Mutations in an antibody Fv against an Agrococcus TIGR02453 family protein

The starting design is an antibody Fv that sits across a largely helical, acidic face of a TIGR02453 family protein from Agrococcus.

Target: MPFDGFSPESFAFYADLEAHNERPWWLEHKHRYDEHVRAPFEALAEELEPVASAVKVYRPYRDVRFAHDKTPYKTRQGLFAQRAPGIGWFLNLDATGVSMGGGFFGDASFTKAYRAAVEAVAAGTELEGIVRELEAAGYELGGERVKTAPRGVDPAHPRIELLRYRFLTARRHLTPEQAGGPELLDALFDTVDDLQPLVQWAVENVAPKR

Starting design: VH: QVQLQESGPGLVKPSETLSLTCTVSGFPVSRASWHWVRQAPGKGLEWLGVINEYLDTNYNTPFTSRLTISVDTSKNQFSLKLSSVTAADTAVYYCARQKRMALAHWGQGTLVTVSS VL: EIVLTQSPDFQSVTPKEKVTITCRASQSVGYQLHWYQQKPDQSPKLLIKHGVLLVSGIPSRFSGSGSGTDFTLTINSLEAEDAATYYCQQTMKFPQTFGQGTKLEIK

The predicted pose of the binder on its target:
């Protein structure tokens, strides 16, 4: 029940799924998912309860109703530890390793609130400092970006690169070897600590007001 | 690098309010969870409570009606107020910083004696 | 609330001996259990985090093991400076709690 890290079998399962993403193969190999992916993720979610209002372990099924690609299963497993709706920390596992980080994502109202905050001198300058610290600590920014200036934004704005994001996350990647054992839990709580300034900024500036 | 120092009166009269301040150096008080822990003479450690980065608090059950933990970001301090004290509140009081869920940095502790 | 029970309460030990201290939780705490050393008239010092991970700068003679409800702190080849009181702490649920302590004295 306690989280003991991810075994090589966790990553091997997803390497195999990438080559055999179909229902008969999944049903034959579901015991590998249950033992080496779902159970460790559920244990990890329990360890995160002290820091989050809710922790969600995502389902393995793709919604393919409107997709060209009809493969039925996701090629990664994720969880999200919520500080507020759409704002918090995440961990994902695939064949290449584990990615962990934090930030926010949501609908168009989140993007609008985000961009207004980035345009403002006080909140925008604060975010620049947070991003600088995260990048210096080895995190990479993520989120959907538009190719040029968003509609209604000055392309010469001093914070234009941040304004191009629709959502903002920061993440780091661990190889399968780095993700083995209970040391992964320590790395995760280190990431929770490192990402708290970004999560706090998002709660203050992006989350709907009560 | 991070240093914590408790300060406040060493003697408090019964029924009054015990008030302590923890001054934080080398780290912004707004960026961590901060704890108070006490230890009565010859006894074990007793967790009192925590205040997090979002100013949410959690207090140990016997103290929920008497304890207040707060933050002053302008002074880089956090504080404890414990009302209606008795001799049973005589203890060394420690402030501590949470890191990776554990209490990684502790102040030196300050003895508070409750006596007439 | 989660009660942590340490064993033994007190132990008089000879230098170079292997010492084992246990901490039992009244319900599972996963790996959210940490060990502290407190020498006389000093603040507690973090030794082990998450049940099993040795903190940087702590001597390698200290180790932690266990998970869930049963945890062990081991001192392999005890040194005189290890005379102290040892506490476990759980951080899984509020209120957070400490064990009652284990005092080690050197013969």
């Amino acid at each position: 029940m306690p989280f003991d890290g991810f075994s090589p079998e966790s990553f091997a399962f997803y390497a195999d799924l990438e080559a055999h993403n179909e229902r008969p193969w999944w049903l034959e190999h579901k015991h590998r998912y249950d033992e080496h992916v779902r159970a460790p993720f559920e244990a990890l979610a329990e360890e995160l309860e002290p820091v989050a209002s809710a922790v969600k372990v995502y389902r393995p099924y793709r919604d393919v109703r409107f997709a060209h690609d009809k493969t039925p299963y996701k090629t990664r497993q994720g969880l999200f530890a919520q500080r507020a709706p759409g704002i918090g920390w995440f961990l994902n596992l695939d064949a290449t390793g584990v990615s962990m980080g934090g930030g926010f994502f949501g609908d168009a109202s989140f993007t609008k609130a985000y961009r207004a905050a980035v345009e403002a001198v006080a909140a925008g300058t604060e975010l620049e400092g947070i991003v600088r610290e995260l990048e210096a600590a080895g995190y990479e920014l993520g989120g959907e970006r538009v190719k040029t200036a968003p509609r209604g934004v000055d392309p010469a704005h001093p914070r234009i690169e941040l304004l191009r994001y629709r959502f903002l996350t920061a993440r780091r990647h661990l190889t399968p070897e780095q993700a083995g054992g209970p040391e992964l839990l320590d790395a995760l709580f280190d990431t929770v600590d490192d990402l708290q300034p970004l999560v706090q900024w998002a709660v203050e500036n992006v989350a709907p007001k009560r | 690098q991070v240093q914590l120092q408790e300060s406040g009166p060493g003697l408090v009269k019964p029924s009054e309010t015990l008030s302590l301040t923890c001054t934080v150096s080398g780290f912004p008080v707004s960026r961590a969870s901060w704890h108070w822990v006490r230890q009565a003479p010859g006894k074990g450690l007793e967790w009192l409570g925590v205040i997090n980065e979002y100013l949410d608090t959690n207090y140990n059950t016997p103290f929920t009606s008497r304890l207040t933990i707060s933050v002053d970001t302008s002074k880089n301090q956090f504080s404890l107020k414990l009302s209606s004290v008795t001799a049973a509140d005589t203890a060394v009081y420690y402030c501590a910083r949470q890191k990776r869920m554990a209490l990684a940095h502790w102040g030196q502790g300050t003895l508070v004696t409750v006596s007439s | 609330e989660i009660v942590l029970t340490q064993s033994p309460d007190f132990q008089s030990v000879t230098p170079k001996e292997k010492v084992t201290i246990t901490c039992r939780a009244s319900q599972s705490v996963g790996y959210q259990l940490h060990w502290y050393q407190q020498k006389p008239d000093q603040s507690p010092k973090l030794l082990i985090k998450h049940g099993v991970l040795l903190v940087s700068g702590i001597p390698s003679r200290f180790s932690g093991s266990g998970s869930g409800t049963d945890f062990t702190l081991t001192i392999n080849s005890l040194e005189a400076e290890d005379a102290a009181t040892y506490y476990c702490q759980q951080t899984m649920k509020f209120p957070q709690t400490f064990g009652q302590g284990t005092k080690l004295e050197i013969k």

All structures and outcomes here are computed predictions, not experimental results. Binder residues are marked HC (heavy chain) or LC (light chain) and numbered sequentially along each chain; unmarked residues belong to the target.

CDR-H3 lies against Asp186, Phe189 and Asp190, while CDR-H2 reaches Arg83 and Gln200. The LC covers the target's N-terminus, Glu47 and the helix around Asp186. Each step modifies the template, the best design so far.

Step 1. HC Arg100→Phe replaces a CDR-H3 residue that forms salt bridges with Asp186 and Asp190 and rests against Phe189. Predicted affinity decreases sharply. The complex cannot be placed reliably, but losing a polar partner for both aspartates is a plausible cause.

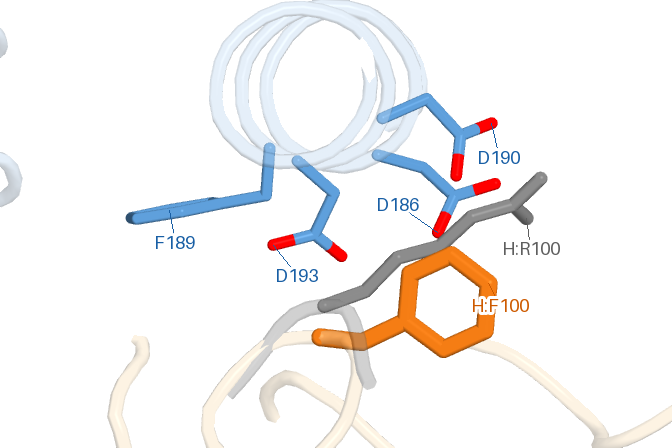
HC Arg100→Phe beside Asp186, Phe189 and Asp190, with the old side chain gray, the new one orange and target residues blue. These views use one predicted model apiece and draw its polar contacts as dashes; some don't hold up in repeat predictions, and the text doesn't count them.

Step 2. HC Tyr54→Phe removes the hydroxyl from a CDR-H2 ring lying against Arg83, Val199 and Gln200. Predicted affinity increases, and this becomes the template. The ring keeps the same partners and HC Met101 loses Val51, so the contacts do not explain the gain.

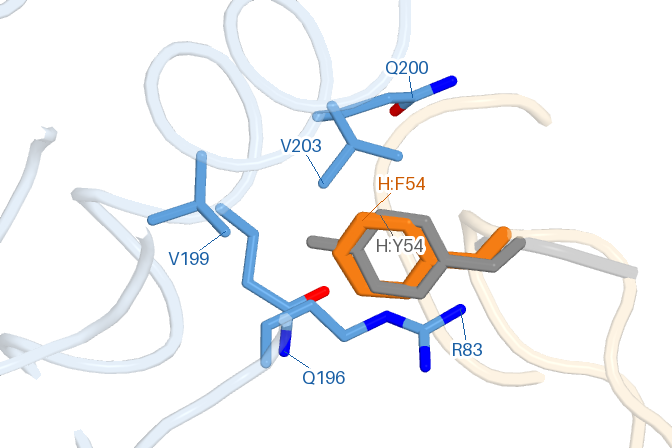
HC Tyr54→Phe with Arg83, Val199 and Gln200.

Step 3. LC Tyr31→Arg changes a CDR-L1 residue that touches Pro2, Phe3 and Leu185 and hydrogen-bonds to Asp4. The mutation increases predicted affinity and is carried forward. Arginine forms a salt bridge with Asp4 and a hydrogen bond to the Phe3 backbone, while lying along Glu47 and Leu185. A long cationic side chain probably suits these acidic surroundings.

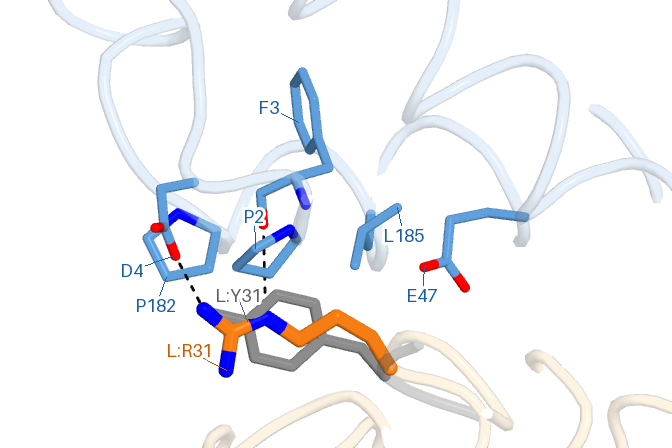
LC Tyr31→Arg among Phe3, Asp4, Glu47 and Leu185.

Step 4. HC Asp56→Glu lengthens the CDR-H2 carboxylate paired with Arg83. Predicted affinity is essentially unchanged, so the template stays. Glutamate makes the same salt bridge, suggesting that either length serves.

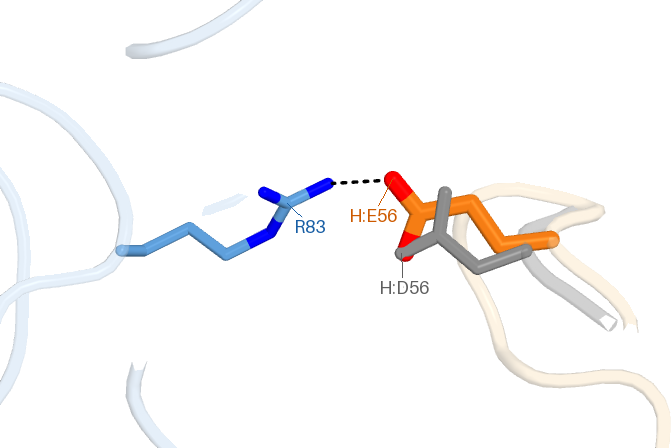
HC Asp56→Glu opposite Arg83.

Step 5. LC Leu53→His alters a CDR-L2 contact with Pro182 and Glu183. Predicted affinity decreases, and leucine is retained. Histidine hydrogen-bonds to Glu183 and reaches Asp186, but neither it nor LC Val52 now touches Pro182. The new bond apparently does not repay the lost nonpolar packing.

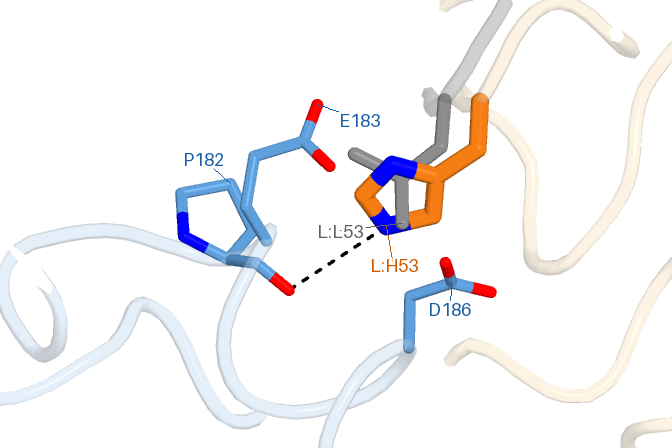
LC Leu53→His near Pro182, Glu183 and Asp186.

Step 6. HC Met101→Ile puts a branched side chain where CDR-H3 meets Pro50, Val51 and Phe189. There is little change in predicted affinity, and methionine stays. Isoleucine keeps only Phe189, so the reach to Pro50 and Val51 may be dispensable.

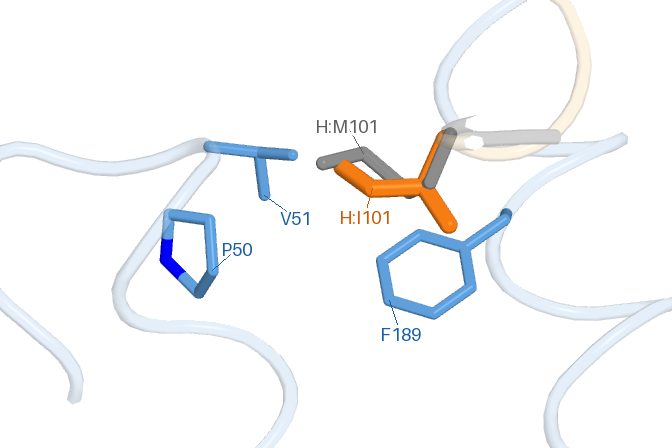
HC Met101→Ile with Pro50, Val51 and Phe189.

Step 7. HC Met101→Phe offers that same hydrophobic patch an aromatic ring. A large decrease in predicted affinity follows, and the mutation is dropped. There is no dependable model of the complex; perhaps the rigid ring is too bulky for a space that accepts methionine or isoleucine.

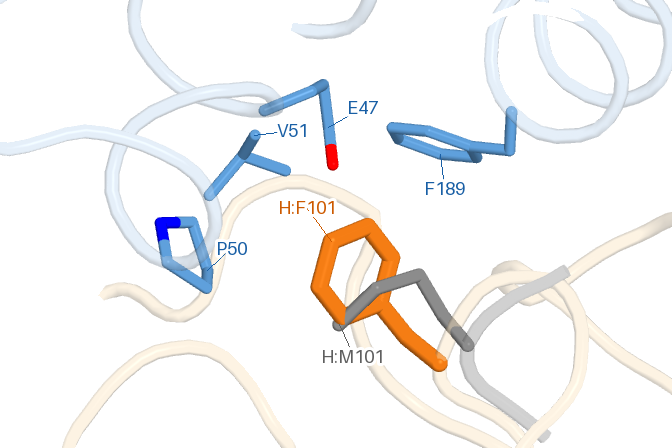
HC Met101→Phe amid Glu47, Pro50, Val51 and Phe189.

Step 8. LC Gly30→Phe adds a side chain where CDR-L1 only grazes Glu47. Predicted affinity decreases steeply, leaving the template as it was. The ring meets Glu46, but other contacts disappear, including the distant salt bridge from HC Arg31 to Glu133. Accommodating the ring may shift the whole Fv.

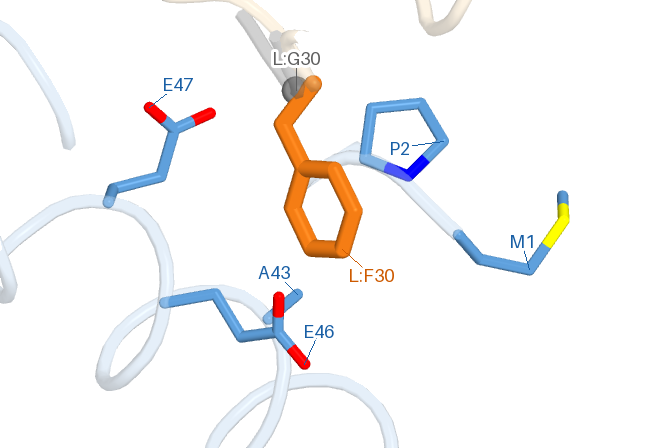
LC Gly30→Phe near Pro2, Glu46 and Glu47.

Step 9. HC Arg100→Phe is made on the current template, where arginine still pairs with Asp186 and Asp190. Predicted affinity decreases, so arginine remains. This time the contacts can be read: the ring lies against both aspartates and the backbone hydrogen bond to Asp193 survives, but the salt bridges and Phe189 contact are gone. Covering carboxylates with a nonpolar ring is probably costly.

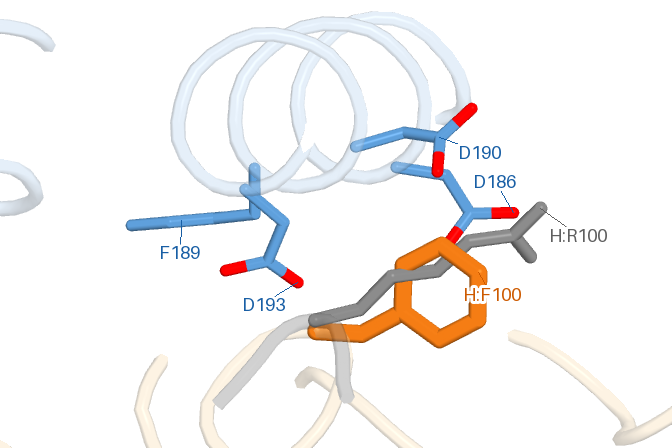
HC Arg100→Phe with Asp186, Phe189, Asp190 and Asp193.

Step 10. LC Gln32→Leu and LC Thr91→Asn come together. The glutamine hydrogen-bonds to Glu47 and touches Phe189, while the threonine just brushes Pro50. Predicted affinity holds level, and neither is kept. Leucine trades the Glu47 bond for packing against Pro50, asparagine remains peripheral, and LC His50 gains a hydrogen bond to Asp186. Gains and losses may cancel.

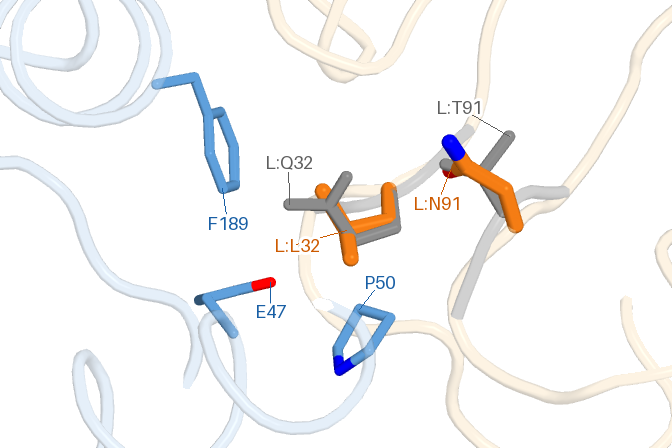
LC Gln32→Leu and LC Thr91→Asn beside Glu47, Pro50 and Phe189.

Step 11. HC Phe54→Thr puts a small polar residue in place of the ring spanning Arg83, Val199 and Gln200. This decreases predicted affinity and is set aside. Threonine touches only Gln200, probably being too short to cover the patch.

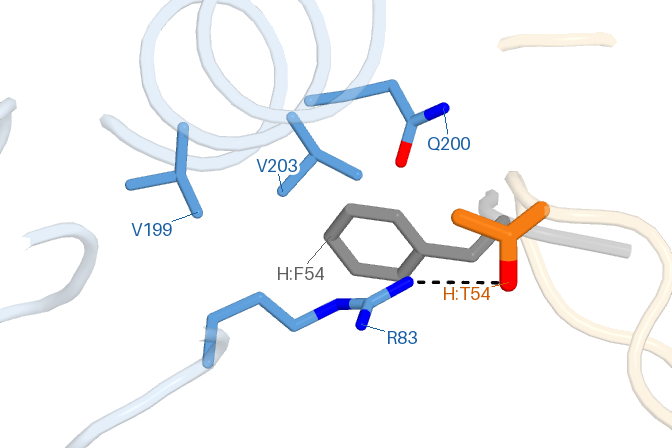
HC Phe54→Thr with Arg83, Val199 and Gln200.

Step 12. HC Glu53→Pro is combined with LC Gly30→Ala. The glutamate rests on Gln196 and bonds through its backbone to Gln200; the glycine skims Glu47. Predicted affinity increases, and both enter the template. Proline preserves those contacts, alanine reaches Glu46, and LC Met92 picks up Glu49. Proline removes a negative charge near an acidic target, and either mutation might stiffen its loop, but their contributions cannot be separated.

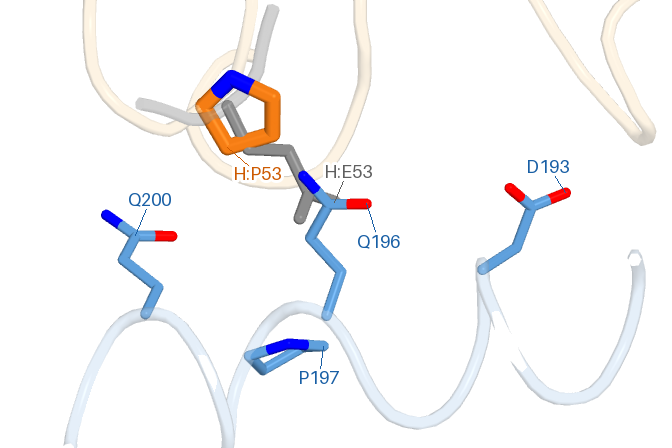
HC Glu53→Pro beside Gln196, Pro197 and Gln200.

Step 13. HC Phe54→Trp enlarges a ring that now touches Arg83, Val199, Gln200 and Val203. With predicted affinity about the same, phenylalanine stays. The indole reaches Trp89 but gives up both valines, apparently an even exchange.

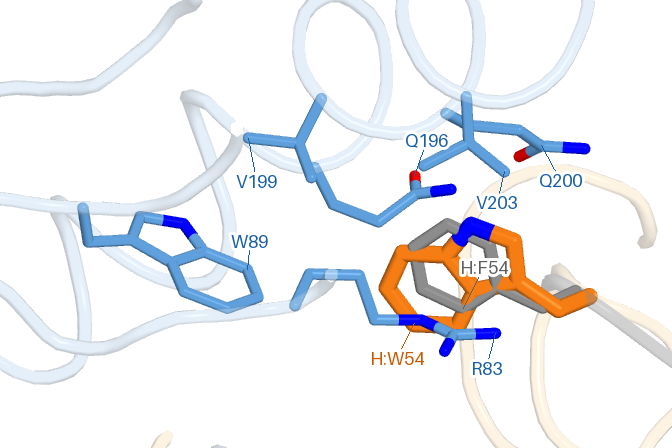
HC Phe54→Trp among Arg83, Trp89, Val199, Gln200 and Val203.

Step 14. HC Arg100→His and LC Arg31→His replace arginines that form salt bridges, the first with Asp186 and Asp190, the second with Asp4. Predicted affinity hardly moves, and the template stands. HC His100 hydrogen-bonds to both its aspartates and keeps Phe189, while LC His31 loses Asp4 but adds a side-chain hydrogen bond to Glu47. In this pairing, at least, hydrogen bonds seem able to replace salt bridges.

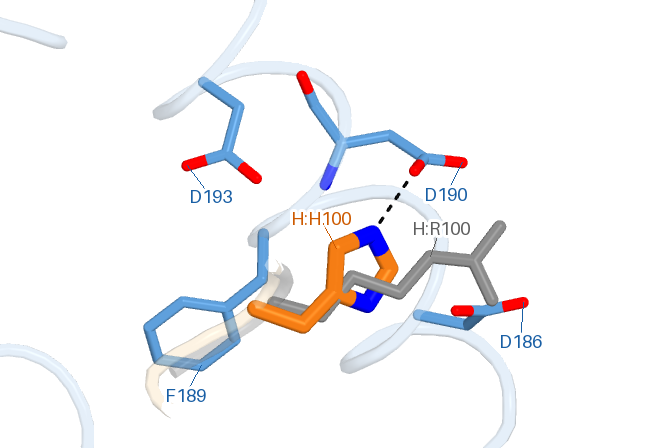
HC Arg100→His with Asp186, Phe189 and Asp190.

Step 15. HC Phe54→Tyr restores the hydroxyl to the ring against Arg83, Val199, Gln200 and Val203. No clear change in predicted affinity results, so phenylalanine is kept. Tyrosine loses Val203, while HC Met101 regains Val51. The preference seen in step 2 thus seems to depend on the surrounding design.

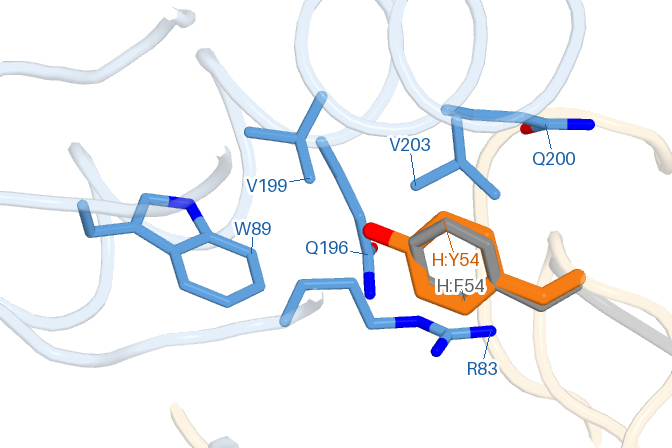
HC Phe54→Tyr near Arg83, Val199, Gln200 and Val203.

The best design is the template from step 12, carrying HC Glu53→Pro, HC Tyr54→Phe, LC Gly30→Ala and LC Tyr31→Arg. Its predicted affinity is far above that of the start, and its interface is modelled with confidence.

Final design: VH: QVQLQESGPGLVKPSETLSLTCTVSGFPVSRASWHWVRQAPGKGLEWLGVINPFLDTNYNTPFTSRLTISVDTSKNQFSLKLSSVTAADTAVYYCARQKRMALAHWGQGTLVTVSS VL: EIVLTQSPDFQSVTPKEKVTITCRASQSVARQLHWYQQKPDQSPKLLIKHGVLLVSGIPSRFSGSGSGTDFTLTINSLEAEDAATYYCQQTMKFPQTFGQGTKLEIK

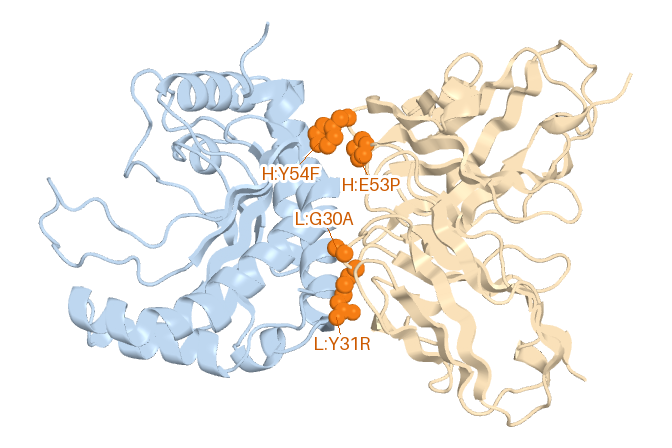
The final complex, with the target pale blue, the binder pale orange and side chains that differ from the start as orange spheres.

The predictions favor a binder that meets this target's carboxylates with cationic or hydrogen-bonding side chains. HC Arg100 serves Asp186 and Asp190, and LC Arg31 serves Asp4, with histidines tolerated when placed at both. Further salt bridges join HC Arg31 to Glu133 and LC Lys49 to Asp186, though neither position is varied. Opposite Arg83, HC position 56 accepts either acidic residue.

For packing, the models favor an aromatic ring at HC position 54, methionine or isoleucine at HC position 101, and leucine at LC position 53. HC Pro53 and LC Ala30 are favored as a pair. The predictions argue against threonine at HC position 54, histidine at LC position 53, and phenylalanine either against the aspartates at HC position 100 or where room appears limited, at HC position 101 and LC position 30.